Engineer: The target is acyl carrier protein from Alphaproteobacteria: MSCNCIIEFNAAAYIRDRLCATVKHCLGIRVSEVKLGHRLIEDLHCDSIDHVEIAMAIEDRFGIAITDDEAARCSTVADYADLIGDKLKAAFPAAGGAQCAAS

The starting nanobody is: QVQLQESGGGLVQAGGSLRLSCAASGSGFRILAMGWYRQAPGKEREFVAGINSGDLTLYADSVKGRFTISRDNDTVYLQMNSLKPEDTAVYYCAAYVADIETKINVGHYWGQGTQVTVSS

Backbone model:
Amino acid sequence: MSCNCIIEFNAAAYIRDRLCATVKHCLGIRVSEVKLGHRLIEDLHCDSIDHVEIAMAIEDRFGIAITDDEAARCSTVADYADLIGDKLKAAFPAAGGAQCAAS
Amino acid sequence: QVQLQESGGGLVQAGGSLRLSCAASGSGFRILAMGWYRQAPGKEREFVAGINSGDLTLYADSVKGRFTISRDNDTVYLQMNSLKPEDTAVYYCAAYVADIETKINVGHYWGQGTQVTVSS
């Protein structure tokens, strides 16, 4: 094993819980709960204004930047969870992978 | 473009403490995350700690419990306690940014580094 630490970002539960709470907060009493499998339009009844609000809330909550094109590709809450994971990994690239002996 | 200024490095005895600071400046970009990496002589640079604009914090296993990252606006701090000789390295501040208008990620900017030396 190299001497460099490699970050194991185990974010799945962290992302799920915060994301579902964020979407629930944006929709309020209009929904009883939010789950990863929920479709934004068909299950949560989001219109285009709701979707913009949700995307902005996710940006603020997770400290990421989401383009309009990226948001448009998210049909389910799980799609956002995947996007958030990718954005967080990009922000903190794993250090190491080179072998200690080679340096 | 973003400019990073590190400070706070130095020489300290094992068991001691140091506090690193990194101030980011620039325009046209939103800083999404900042962090610290370190590189010992003859080794690869490794991740130490990171914090993002949503206050998510991450730590390498080797420093967890001993180091604490925090931020105040565009300045990030690394409180390093219970220092060990193995912590001796050049510490680099890094910032991950996005273009403020397009939100397209621009990438990482790096400071010039500050030396931390922990003597036994």
């Amino acid at each position: 094993m190299s001497c460099n630490c490699i970050i194991e970002f185990n974010a799945a539960a962290y992302i799920r819980d915060r994301l579902c709470a964020t979407v629930k907060h944006c929709l309020g009493i209009r929904v009883s709960e939010v789950k990863l499998g929920h479709r934004l339009i068909e299950d949560l009844h989001c219109d285009s204004i709701d979707h913009v609000e949700i995307a902005m809330a996710i940006e603020d909550r997770f400290g990421i930047a989401i383009t309009d094109d990226e948001a448009a590709r998210c049909s389910t809450v799980a799609d956002y969870a995947d996007l958030i994971g990718d954005k967080l990994k990009a922000a903190f690239p794993a250090a190491g992978g080179a072998q200690c002996a080679a340096s | 473009q973003v400019q990073l200024q590190e400070s706070g490095g130095g020489l300290v005895q094992a068991g001691g403490s140091l506090r690193l600071s990194c101030a980011a400046s620039g325009s046209g970009f939103r800083i999404l995350a900042m962090g610290w990496y370190r590189q010992a002589p003859g080794k690869e640079r490794e991740f130490v700690a990171g914090i993002n604009s949503g206050d998510l914090t991450l730590y390498a296993d080797s420093v967890k419990g001993r180091f604490t990252i925090s931020r105040d606006n565009d300045t990030v701090y690394l409180q390093m306690n219970s220092l060990k000789p193995e912590d001796t390295a050049v510490y680099y501040c890094a910032a991950y940014v996005a273009d403020i208008e397009t939100k397209i990620n621009v990438g990482h900017y790096w400071g010039q580094g500050t030396q931390v030396t922990v003597s036994s």

Analyst: All structures and shifts in binding here are predictions, not measurements.

Engineer: Numbering each chain sequentially, what do binder mutations N to A at position 52, G to W at 54 and L to Y at 58 do?

Analyst: Predicted affinity decreases. Y58 adds contact with target I6, but A52 loses the hydrogen bond to the target's F62 backbone, a possible cause. W54 finds no stable partner.

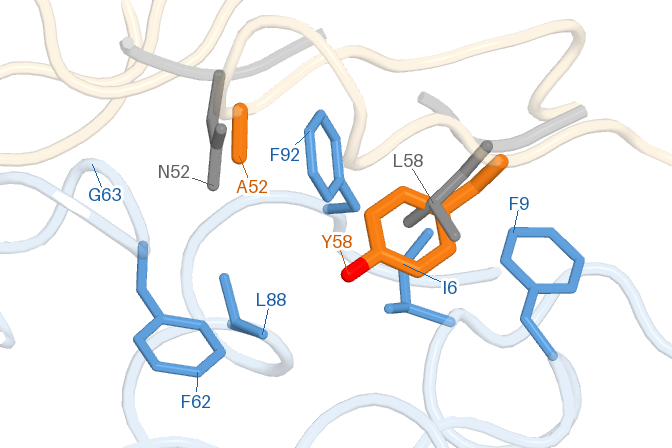
L to Y at 58 and N to A at 52 (old gray, new orange) beside target I6, F62 and F92 (blue). These views use one predicted model apiece and draw its polar contacts as dashes; a bond that most other predictions lack is treated as absent in the text.

Engineer: And L to Y at position 56, Y to K at 96 and H to L at 108?

Analyst: Predicted affinity decreases sharply. The binder shifts, Y56 trades target F9 for F92, and L108 loses histidine's hydrogen bond to target A91. K96 bonds to the target's A90 backbone, apparently without compensating.

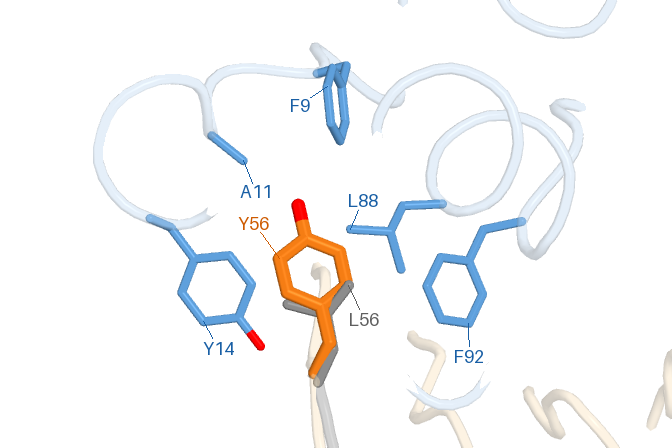
L to Y at 56, with target F9, Y14 and F92.

Engineer: G to W at position 50, with L to M at 56?

Analyst: The pair decreases predicted affinity. W50 reaches target F92 and P93, but binder A33 and N52 lose F92, suggesting crowding. M56 keeps only target Y14.

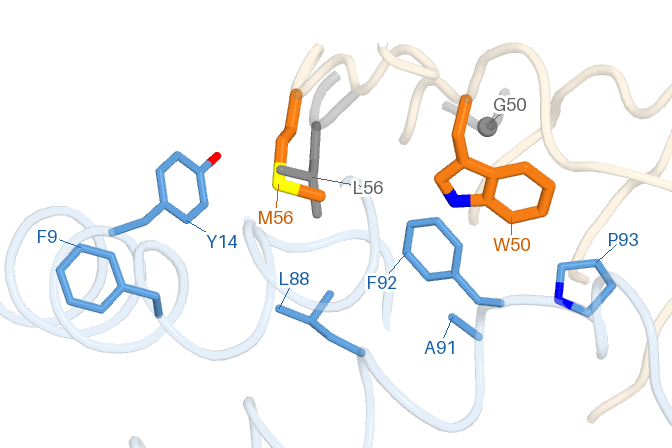
L to M at 56 and G to W at 50, near target Y14 and F92.

Engineer: What about L to D at position 32, Y to T at 96 and H to F at 108?

Analyst: There is a large decrease in predicted affinity, with no reliable binding geometry. Putting a charge where L32 meets nonpolar target I64 and A65 may contribute.

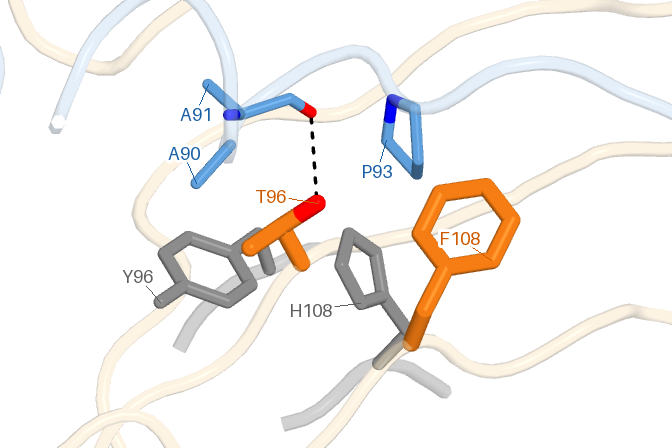
Y to T at 96 and H to F at 108, by target A90, A91 and P93.

Engineer: G to A at position 50 and L to A at 56?

Analyst: Predicted affinity falls steeply, and the binder's placement is uncertain. Alanine is probably too short to replace L56 against target F9, Y14 and L88.

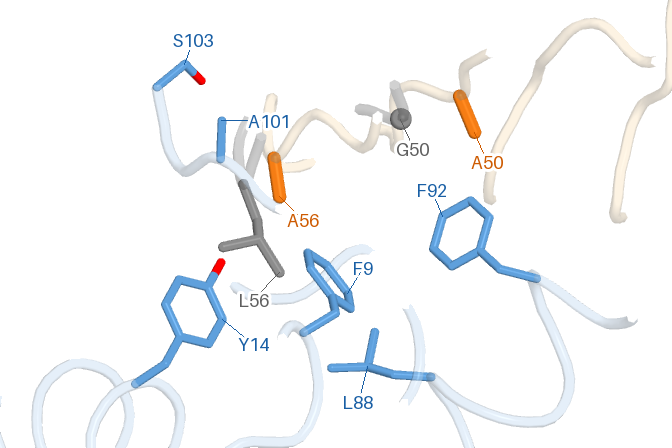
L to A at 56 and G to A at 50, near target Y14 and F92.

Engineer: K to R at position 103, N to P at 105 and H to L at 108?

Analyst: This variant decreases predicted affinity. R103 keeps the salt bridge to target E59, and P105 makes no lasting contact. L108 again loses the bond to target A91, a plausible cost.

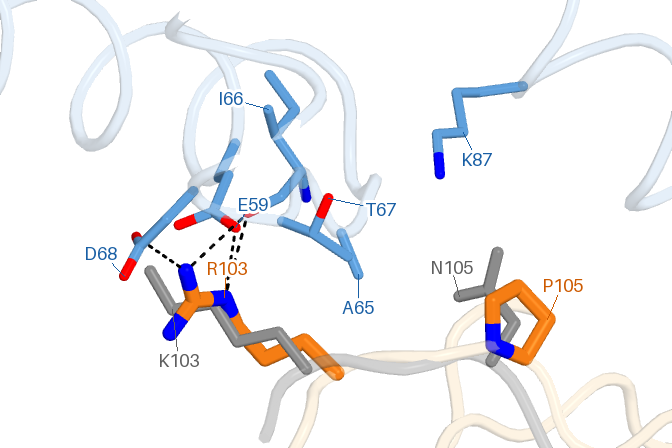
K to R at 103 and N to P at 105, near target E59 and A65.

Engineer: Y to F at position 96?

Analyst: Predicted affinity increases, making this the current lead. Both rings lie against target A90 and A91, although the binder shifts. Those nonpolar alanines may prefer a ring without a hydroxyl.

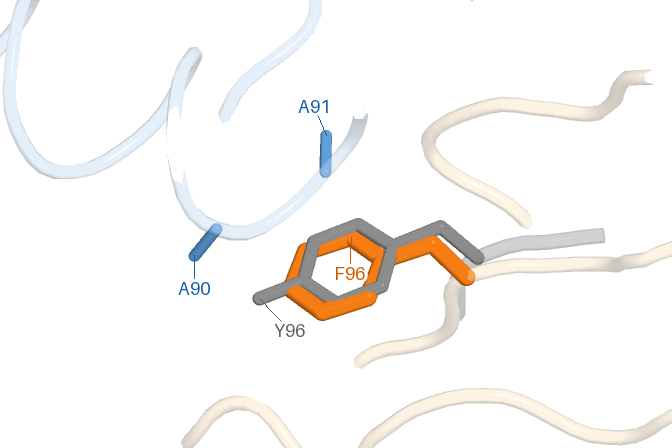
Y to F at 96, with target A90 and A91.

Engineer: On that lead, L to F at position 58?

Analyst: Predicted affinity decreases. Leucine touches target I7 and F92, whereas the more rigid phenylalanine retains only F92, which may explain the drop.

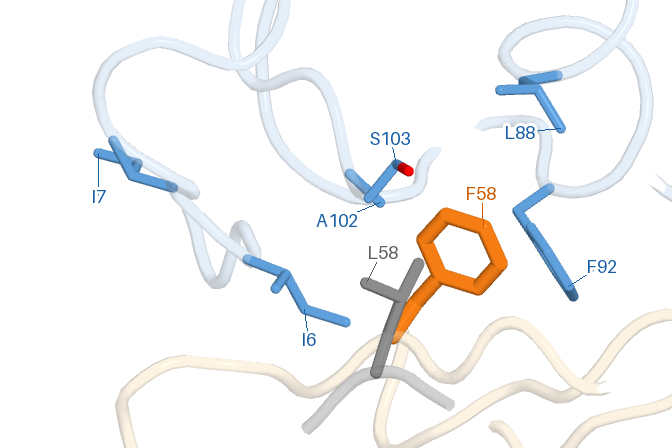
L to F at 58, with target I7 and F92.

Engineer: N to H at position 52 and L to M at 58?

Analyst: They greatly decrease predicted affinity. H52 adds contacts with target G63 and L88, and M58 keeps leucine's partners. The binder moves, but the contacts don't explain the loss.

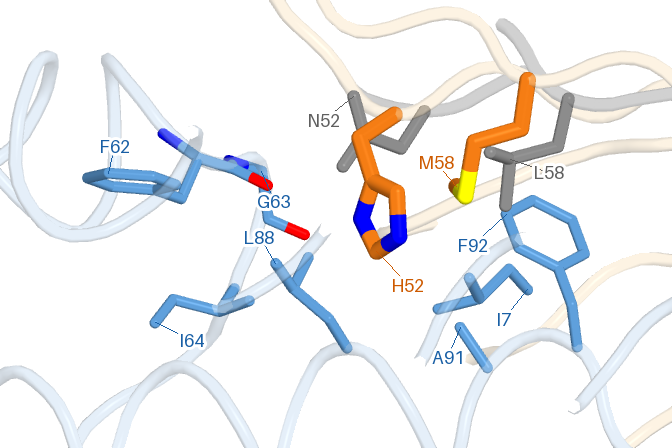
N to H at 52 and L to M at 58, near target I7, G63 and F92.

Engineer: How about R to I at position 30 and F to I at 96?

Analyst: Predicted affinity decreases markedly, leaving no dependable pose. R30 only grazes the target in the current lead, so losing the ring against target A90 and A91 may matter more.

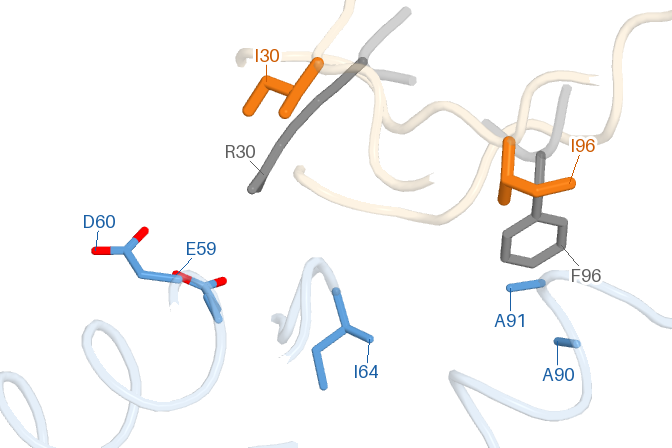
F to I at 96 and R to I at 30, near target I64, A90 and A91.

Engineer: L to I at position 32, G to N at 54 and A to M at 98?

Analyst: A steep decrease in predicted affinity follows, and the docking is unclear. All three positions border target residues 60 to 65, where branching or bulk might fit poorly.

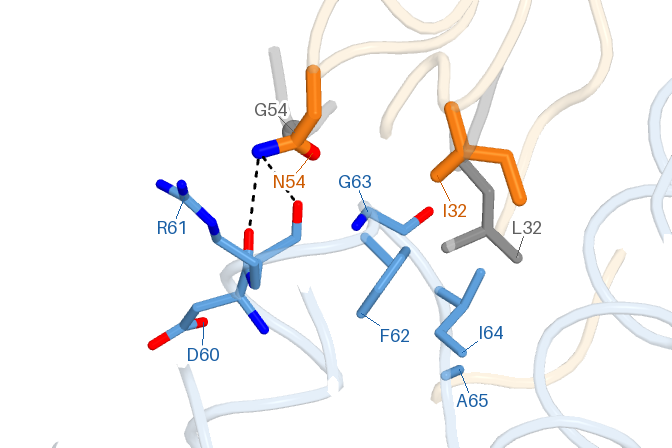
G to N at 54 and L to I at 32, along target D60 to A65.

Engineer: G to R at position 54 and L to M at 58?

Analyst: Predicted affinity goes down. The binder shifts, R54 rests on target F62, and M58 retains target I7 and F92, so the contacts offer no clear cause.

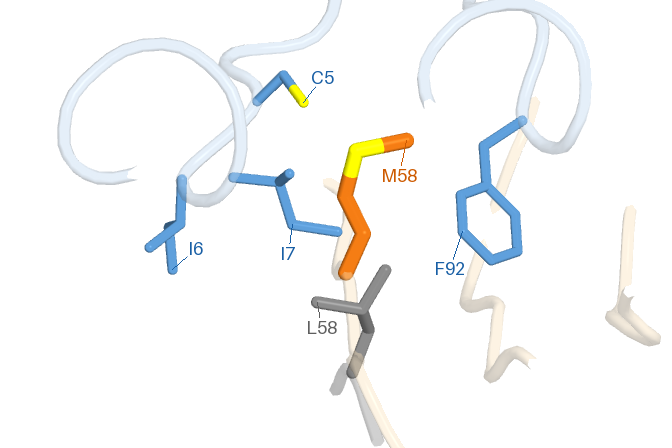
L to M at 58, with target I7 and F92.

Engineer: N to T at position 52, with L to F at 58?

Analyst: Predicted affinity increases, and both join the current lead. T52 preserves the bond to the target's F62 backbone, F58 touches target L88 and F92, and binder L56 gains target R18 and F62. Since F58 alone scores below the same lead, the compact threonine seems to make the difference, perhaps by letting the ring settle.

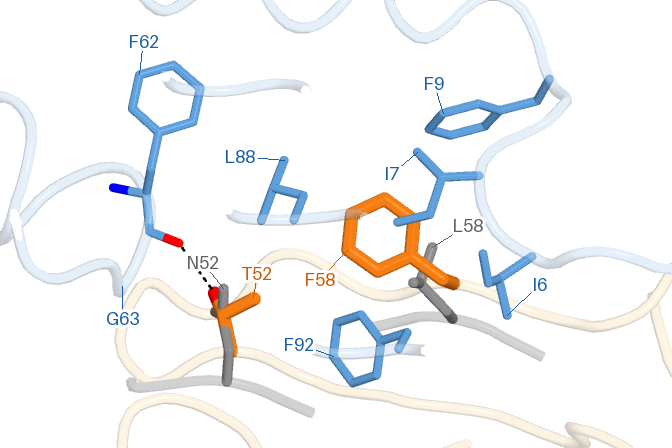
L to F at 58 and N to T at 52, near target F62, L88 and F92.

Engineer: L to W at position 32, G to E at 54 and F to W at 58?

Analyst: Predicted affinity drops heavily, with no trustworthy placement. All three add bulk, and glutamate may disturb the loop where G54's backbone bonds to target R18.

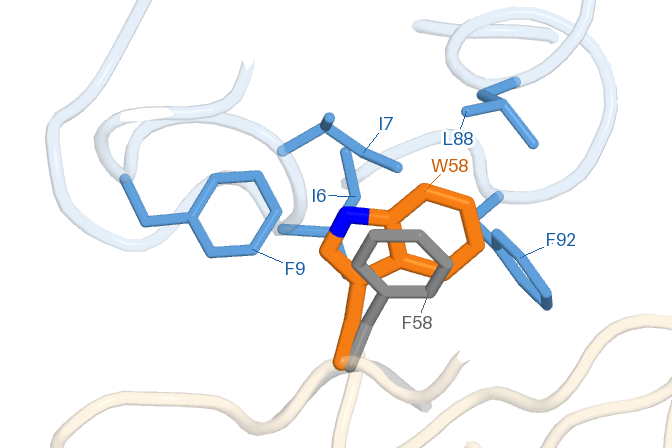
F to W at 58, overlaid on the earlier pose, with target L88 and F92.

Engineer: L to I at position 56, Y to K at 59 and V to G at 106?

Analyst: This variant increases predicted affinity and becomes the current lead. I56 adds target Y14 to R18 and F62, K59 brushes target Q99, and position 106 still lacks a steady partner. Binder D61 also no longer sits near target E8. Better packing or less repulsion could help, but no mutation is isolated.

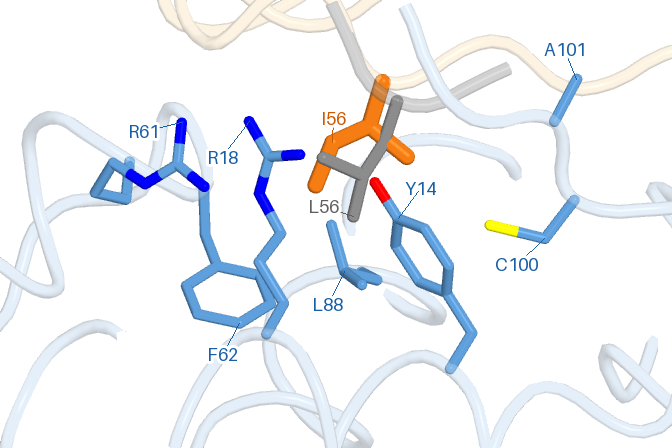
L to I at 56, with target Y14, R18 and F62.

Engineer: I to Y at position 56 and K to R at 103?

Analyst: Predicted affinity decreases substantially. R103 still pairs with target E59, but Y56 exchanges target F62 for L88 as the binder moves. The ring may be too bulky here.

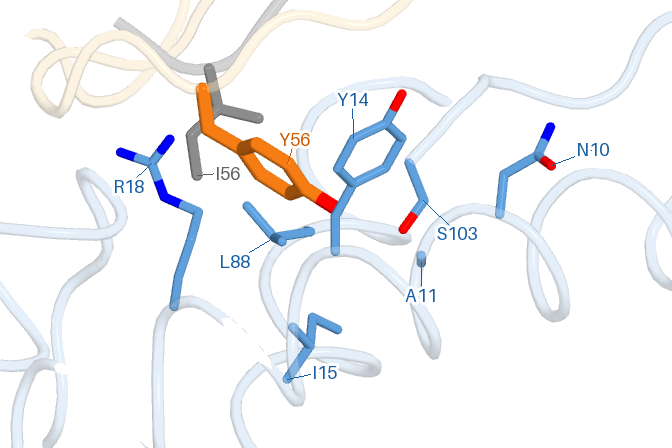
I to Y at 56, with target Y14, R18 and L88.

Engineer: L to I at position 32, I to T at 56 and F to Q at 58?

Analyst: Together they sharply decrease predicted affinity. I32 only skims target I64 and A65, T56 bonds to target Y14 but leaves R18 and F62, and Q58 loses target I7 and L88. Weaker nonpolar packing is a likely reason.

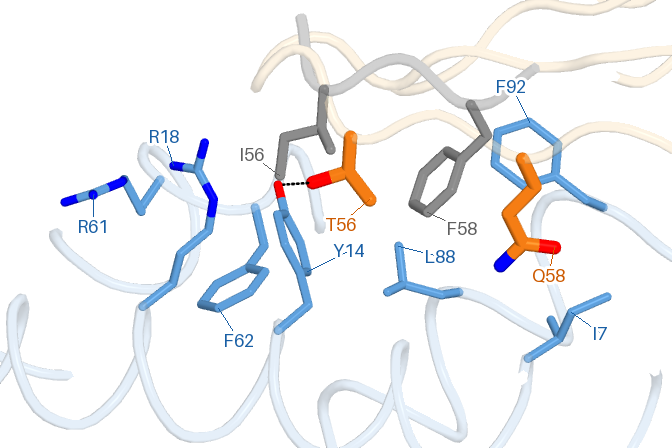
I to T at 56 and F to Q at 58, near target Y14, L88 and F92.

Engineer: I to L at position 56, K to R at 103 and H to L at 108?

Analyst: Predicted affinity decreases greatly. R103 gains target A65, I66 and D68, but L56 loses target R18, and L108 forfeits the backbone bonds to target A90 and A91. Those losses seem to dominate.

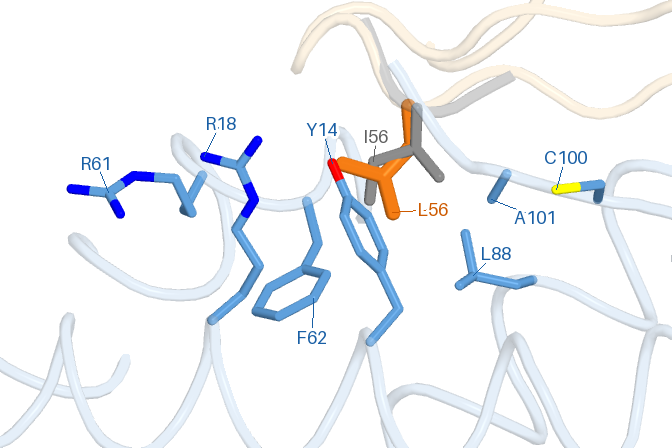
I to L at 56, with target Y14, R18 and F62.

Engineer: Which design comes out best?

Analyst: The current lead, with predicted affinity far above the start. It carries T52, I56, F58, K59, F96 and G106: QVQLQESGGGLVQAGGSLRLSCAASGSGFRILAMGWYRQAPGKEREFVAGITSGDITFKADSVKGRFTISRDNDTVYLQMNSLKPEDTAVYYCAAFVADIETKINGGHYWGQGTQVTVSS

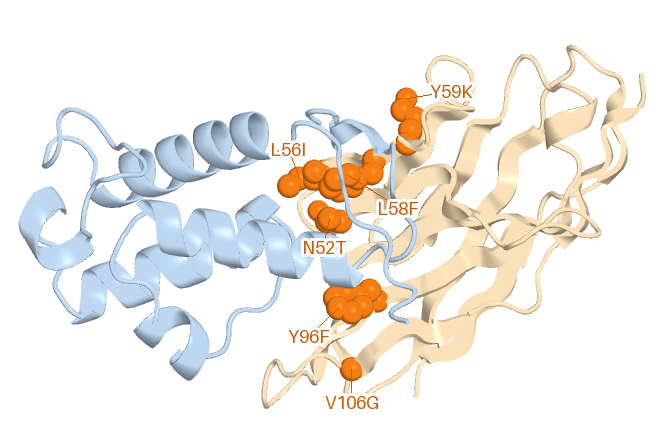
The final complex, target pale blue and binder pale orange, with changed side chains as orange spheres.

Engineer: What does this target want from a binder?

Analyst: The predictions favor nonpolar packing around target F92, supplied by binder A33, F47, T52 and F58, with F58 favored only alongside T52. They also favor isoleucine at 56 against target Y14, R18 and F62, leucine at 32 against target I64 and A65, and phenylalanine at 96 over target A90 and A91.

Binder Y37, T52 and H108 provide hydrogen bonds to the target's backbone, G54's backbone bonds to target R18, and K103 pairs with target E59. Variants that replace L32, G54 or H108, or put a tiny, polar or aromatic residue at 56, all lose predicted affinity, though always with other mutations present.